Editing a minibinder against a Pseudomonadota host attachment protein

The target was a host attachment protein from Pseudomonadota, or possibly one domain of it: MKTTWIVVAESARARIFARSGSKGKLREITDLAHPESRLHDRELTSDLPGRTSDSHGRRHSMEQASDPHEHEADTFAVEVARCIDRGQREGGFDSLVLMAPPKFLGQLRTELSDSARGALVAELDKNLVEVDKKTLERHLSALLQ

The starting design was a 78-residue minibinder: ESVDALARRLVEASLRGDEAEMAEVLRLFLRFSEEETVAALRRRQARADGELRERIEELIADARLTFDTAASLRIYNR

This is the structural model for those sequences.
């Protein structure tokens, strides 16, 4: 029986499901969270104390400063990829489906091992993290046989 | 089969919890436009009351998601 892992992810959360055969029922493997990826969205007022006012170090700080939001997303992509790679290495799936927004999807593919990437049979560049399991099952059954 | 017949099938399948039929109808809607599909579901919704109206609103969201997903899905040949 062929086992498919369906990874539904975005920069702060990843849900991994297993589907055996083509019947459409999903079993949740894990639900990973990285809330640090969302801190940037809420930090606009935290810059009142001249944190960037040191113009003498500005060139150096700008060269050092990747977007903190992007850094946390990169960190999370590594974590999710390691989970997928471990699952593949342990024989947990034969096929892989990735669903994530375009930037995070690209990060995931880059961080996956060659073996896990070789198992990839479909991908979707949409954020479906908030979609409930039954709805996911229905749409996978409609679109992936 | 007409888009109105498919809308009826989807509503009936939803009421009886027939997930396999719901998935089949959602797949078949792809033979039509999203606008035609939503319009057919709205026509049935106009005749519905309370709980059924809400269920049909949820089914409209499902149909829209199916069209959005189909437009974005990439399948690899292996």
């Amino acid at each position: 029986m062929k086992t498919t892992w369906i990874v539904v992810a975005e920069s702060a959360r990843a849900r991994i499901f297993a589907r055996s055969g083509s019947k459409g029922k999903l079993r949740e493997i894990t639900d990973l969270a990285h809330p640090e990826s969302r801190l940037h969205d809420r930090e606009l007022t935290s810059d009142l104390p001249g944190r960037t006012s040191d113009s003498h170090g500005r060139r150096h700080s700008m060269e050092q400063a990747s977007d903190p939001h992007e850094h946390e997303a990169d960190t999370f992509a590594v974590e999710v990829a390691r989970c997928i790679d471990r699952g593949q290495r342990e024989g947990g799936f034969d096929s892989l489906v990735l669903m994530a927004p375009p930037k995070f999807l690209g990060q995931l593919r880059t961080e996956l091992s060659d073996s896990a990437r070789g198992a990839l049979v479909a991908e979707l560049d949409k954020n479906l993290v908030e979609v409930d399991k039954k709805t996911l099952e229905r749409h996978l059954s409609a679109l992936l046989q | 089969e007409s888009v109105d017949a498919l809308a009826r099938r989807l509503v009936e399948a939803s009421l009886r919890g027939d997930e396999a039929e719901m998935a089949e109808v959602l797949r078949l809607f792809l033979r039509f436009s999203e606008e035609e599909t939503v319009a057919a579901l709205r026509r049935r919704q106009a005749r519905a009351d309370g709980e059924l109206r809400e269920r049909i609103e949820e089914l409209i969201a499902d149909a829209r998601l199916t069209f959005d997903t189909a437009a974005s899905l990439r399948i690899y040949n292996r």

The site combined a target strand, Ala122 to Asp125, its flanking loops, and a helix carrying Lys134, Arg138, His139 and Leu143. The binder met it with its second and fourth helices and a tail that ran along the strand. Below, residues numbered up to 78 are the binder's, and higher numbers are the target's. Every structure and every verdict on binding came from computation, and none was measured.

The first candidate, E19W+R27W+R74Q, was a far poorer predicted binder than the start. Glu19 had rested against Lys134 and formed a salt bridge with Arg138, Arg27 had touched Ala142, and Arg74 had paired its backbone with Glu123. The variant could not be placed reliably, so the lost charge pair was only one possible cause.

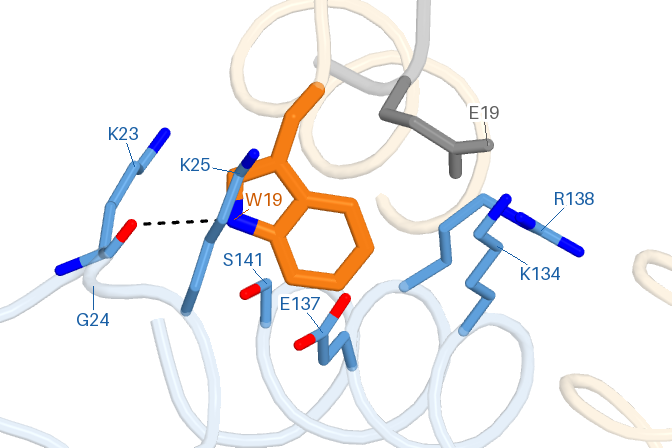
E19W is shown near target Lys134, Arg138 and Ser141, with the old side chain gray, the new one orange and target residues blue. Dashes in these pictures mark polar contacts in a single prediction; the text counts only contacts that most of the models share.

A23G+D62E+Y76L was predicted to weaken binding. Glu62 kept the salt bridge to Arg138, but Gly23 only grazed Ser141, where alanine had nestled, and Leu26 lost contact with Arg138. Leu76 retained the backbone bond to Val121 while giving up Ala122 and the hydrogen bond to Glu123. The effects of these losses could not be separated.

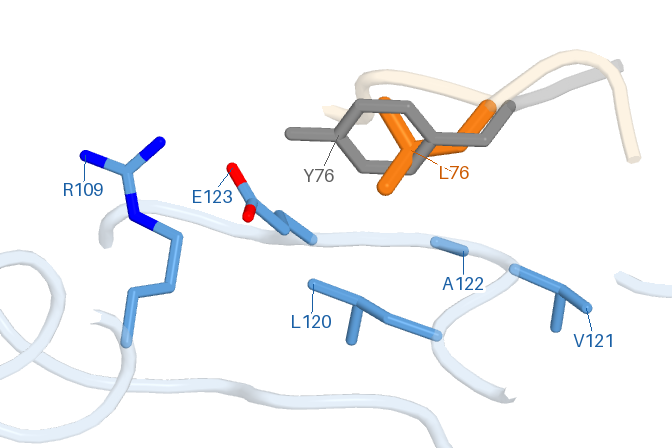
Y76L is shown beside target Leu120, Val121, Ala122 and Glu123.

With L26A+D62A+L73D, the modelled interaction became much weaker, and no dependable complex emerged. Leu26 and Asp62 had both engaged Arg138, while Leu73 had lain against Leu124 and Leu144. Stripping partners from the arginine and putting a carboxylate among leucines were both plausible costs.

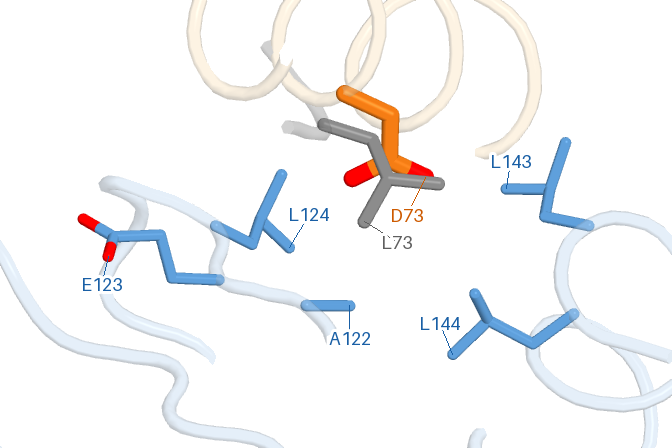
L73D, laid onto the earlier design's pose, is shown with target Leu124, Leu143 and Leu144.

E19D alone gave a poorer predicted binder. Aspartate formed a salt bridge with Lys134 in place of glutamate's bridge with Arg138, and Leu26 also lost its contact with that arginine. Because the edit preserved charge and removed just one methylene group, it suggested that reaching Arg138 mattered.

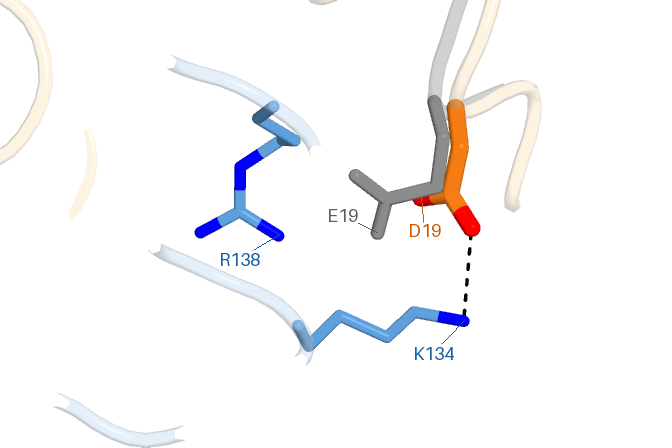
E19D is shown with target Lys134 and Arg138.

E19I+A70S+Y76F was expected to weaken binding greatly. Isoleucine could not replace Glu19's salt bridge, and phenylalanine lacked the hydroxyl of Tyr76, a residue that had hydrogen-bonded to Glu123. Ala70 had only brushed Leu143. The new contacts were too uncertain to read, although the result again fitted a need for glutamate at position 19.

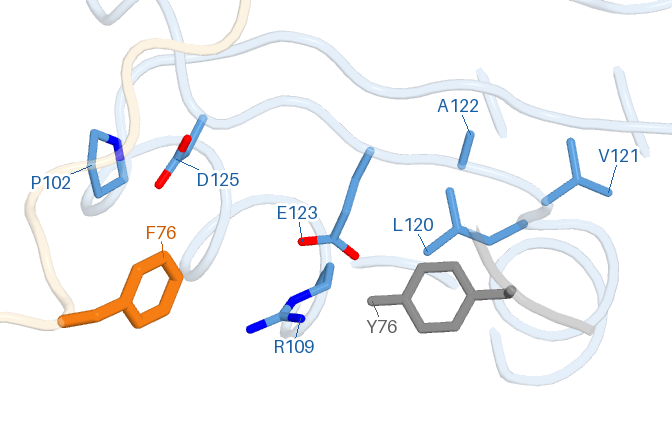
Y76F, superimposed on the earlier design's pose, is shown near target Leu120, Val121 and Glu123.

Predicted binding weakened with R27Q+A71S+L73V. Gln27 touched Ala142 as arginine had, and position 71 made no lasting target contact in either form. The visible loss was at position 73, where the shorter valine scarcely reached Leu124 and Leu144, making reduced hydrophobic contact the likeliest explanation.

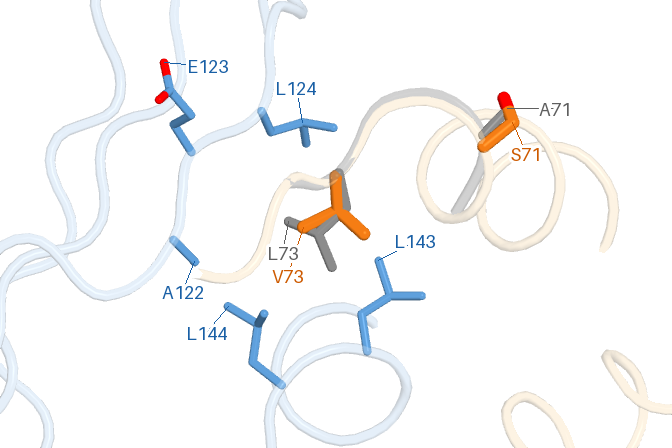
L73V and A71S are shown with target Leu124, Leu143 and Leu144.

The single edit T66H was predicted to strengthen binding, and this candidate replaced the start as the running best. Histidine kept threonine's hydrogen bond to His139 and also lay against His139 and Leu143. Asp62 gained a hydrogen bond to His139, while Ala23 lost contact with Ser141. The ring apparently added contact surface without sacrificing the polar interaction.

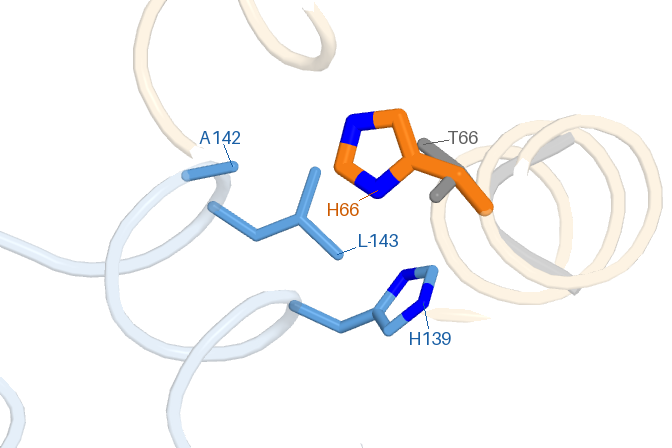
T66H is shown with target His139, Ala142 and Leu143.

Adding D68R+A70M+I75Y produced a far poorer predicted binder. Met70 now pressed on Leu143, Tyr75 hydrogen-bonded to that residue's backbone, and His66 reached Ala142. However, Asp68 had formed a salt bridge with Lys126 in the running best, and Arg68 hardly met the lysine. Setting like charges together probably outweighed the added contacts.

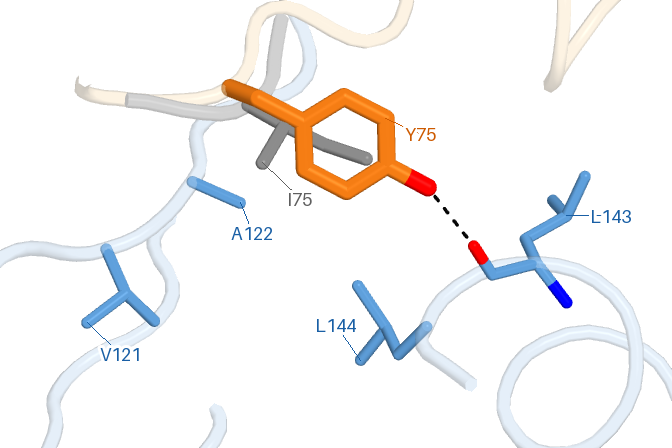
I75Y is shown among target Val121, Ala122, Leu143 and Leu144.

R27K+L65K+S72T made the modelled interaction much weaker and left the binder's placement unresolved. Arg27 had contacted Ala142, Leu65 had leaned on His139, and Ser72 had sat against Leu124 and Lys126. Lysine at position 65 was the sharpest chemical change, and burying a charge is costly, but no edit was isolated.

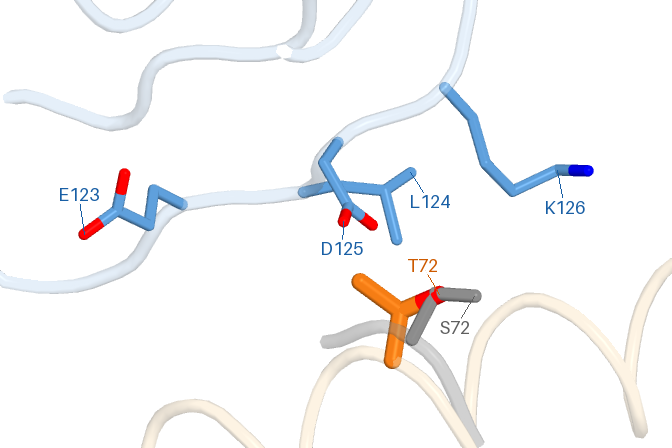
S72T, laid onto the earlier design's pose, is shown beside target Leu124, Asp125 and Lys126.

T37A+L65F+I75Y gave a better predicted binder, and all three edits joined T66H in the running best. Phe65 kept leucine's contact with His139 and extended to Leu128. Tyr75 hydrogen-bonded to the backbone of Leu143, which isoleucine had only skimmed, while position 37 stayed off the interface. Elsewhere, Ala23 met Arg138 and Ala70 met Leu143. Either aromatic residue may have helped, and tyrosine now seemed an unlikely cause of the decline with D68R+A70M+I75Y.

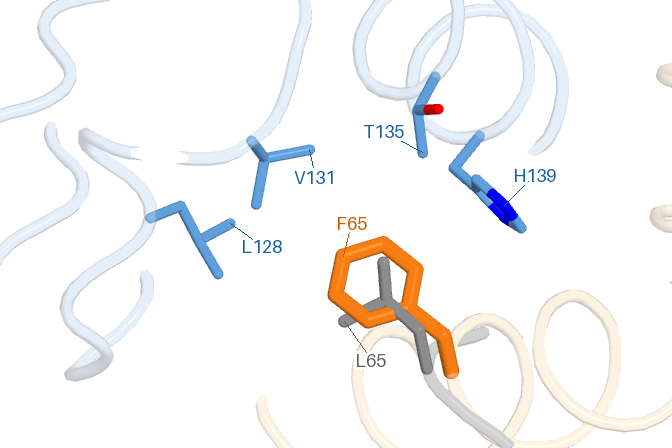
L65F is shown with target Leu128, Val131, Thr135 and His139.

The modelled interaction grew stronger with G50P+T69L+L73I, and these edits were also carried forward. Threonine at position 69 had touched Leu124 and Leu143; leucine added Leu128 and His139, plausibly filling this largely nonpolar patch more fully. Ile73 stayed on Leu124 but exchanged Leu143 for Ala122. Arg78 gained a hydrogen bond to the Gly118 backbone, and Ala70 left Leu143. Pro50 made no regular target contact, though an effect on the binder's own fold remained possible.

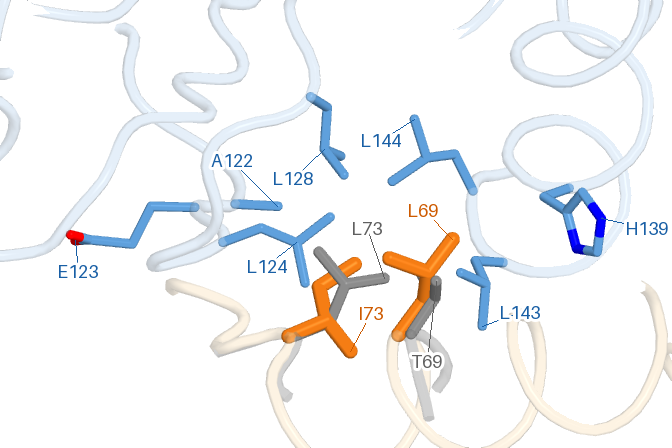
L73I and T69L are shown with target Ala122, Leu124, Leu128, His139 and Leu143.

M22L+E35D+Y75R was a poorer predicted binder than the running best. Leu22 preserved methionine's contact with Arg138, and position 35 remained outside the interface, but Arg75 lost tyrosine's hydrogen bond to Leu143. Phe65 and Leu69 also shifted toward Met99, the former leaving Thr135 and the latter Leu128 and His139. Either the missing bond or this rearrangement could have been responsible.

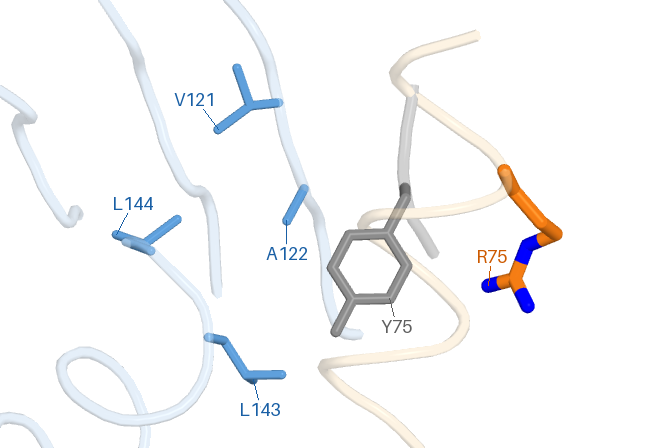
Y75R is shown with target Val121, Ala122, Leu143 and Leu144.

Y76V left predicted binding about the same and was not kept. Valine gave up Ala122 and Glu123 but retained contact with Leu120 and the backbone bond to Val121. Meanwhile, Arg74 formed salt bridges with Glu123 and Asp125, which may have compensated. The aromatic ring therefore appeared dispensable in this design.

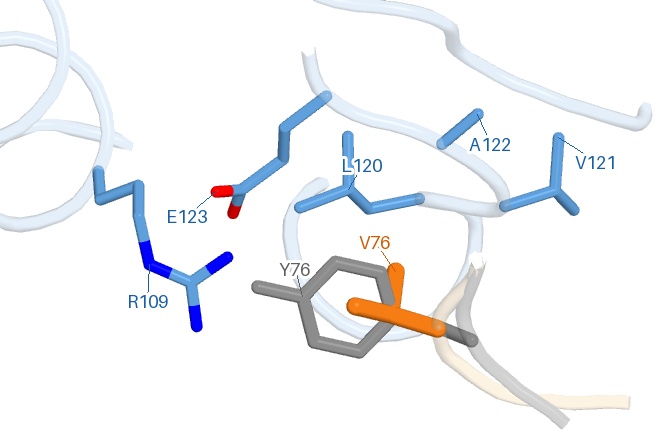
Y76V is shown beside target Leu120, Val121, Ala122 and Glu123.

S72G made little difference to the modelled interaction, so the running best stood. Serine had by now only glancing contact with the stretch from Glu123 to Lys126, which suggested that there was little to lose. Even the accompanying loss of contacts from Ile73 to Leu124 and from Arg78 to Gly118 was tolerated.

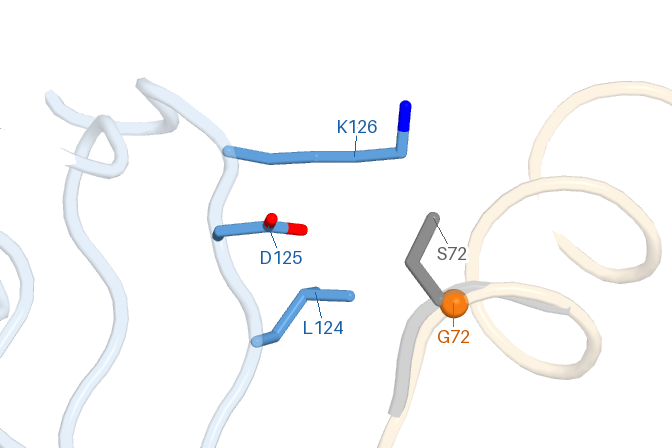
S72G is shown with target Leu124, Asp125 and Lys126.

R74Y yielded a comparable predicted binder and was not retained. Both residues made the same backbone hydrogen bond with Glu123. Such pairing uses main-chain atoms, which probably explained why two very different side chains served similarly.

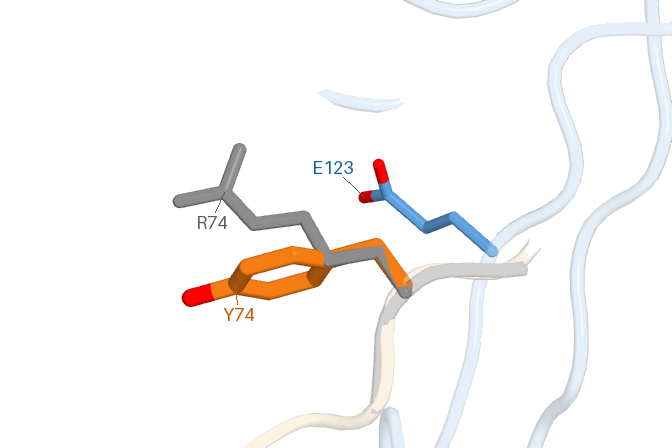
R74Y is shown with target Glu123.

E19S+H66Q+I73T was predicted to weaken binding sharply. Ser19 lost both Lys134 and Arg138. Gln66 kept the hydrogen bond to His139 but lacked the ring's close fit against His139 and Leu143, and Thr73 held only Leu124. Arg78 also released Gly118. A new backbone bond from Ser72 to Asp125 and contact between Tyr75 and Ala122 evidently did not offset these combined losses.

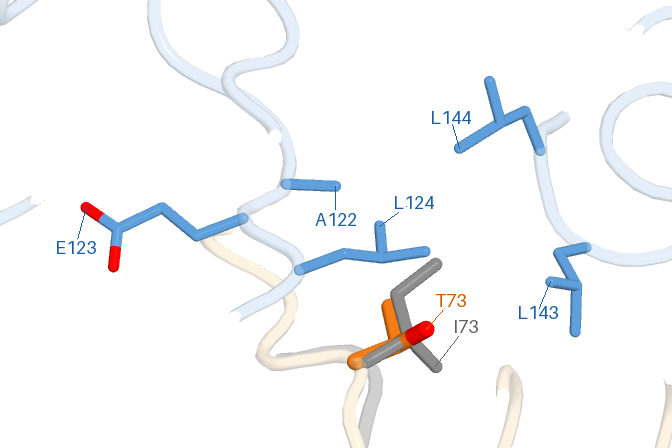
I73T is shown near target Ala122, Glu123 and Leu124.

The overall best design carried T37A+G50P+L65F+T66H+T69L+L73I+I75Y and was a far better predicted binder than the start, with a confidently modelled interface. Its sequence was: ESVDALARRLVEASLRGDEAEMAEVLRLFLRFSEEEAVAALRRRQARADPELRERIEELIADARFHFDLAASIRYYNR

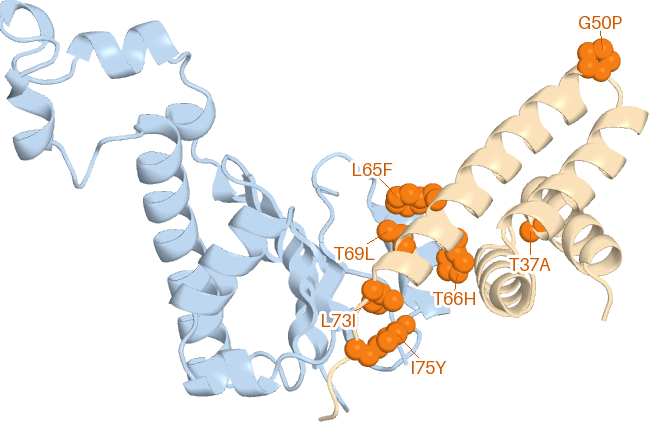
The final complex is shown with the target pale blue, the binder pale orange and side chains that differ from the start as orange spheres.

Taken together, the predictions favored acidic residues flanking a well-filled, largely hydrophobic center. Target Arg138 was held by binder Glu19 and Asp62, supported by Met22, Ala23 and Leu26, while Asp68 paired with target Lys126. Single edits gave the clearest evidence for glutamate's length at position 19 and histidine's combination of ring and hydrogen bond at 66. Grouped edits pointed to large nonpolar side chains at 65, 69 and 73, covering target Leu124, Leu128, His139 and Leu143, and to tyrosine at 75 for the Leu143 backbone.

Along the target strand, the predictions preserved backbone pairing at binder positions 74 and 76 while tolerating other side chains there, as well as glycine at 72. The changes to avoid, judged mostly from combined edits, were shortening or neutralizing Glu19, placing positive charge at 65, 68 or 75, trimming the partners of Arg138, and making position 73 smaller or polar.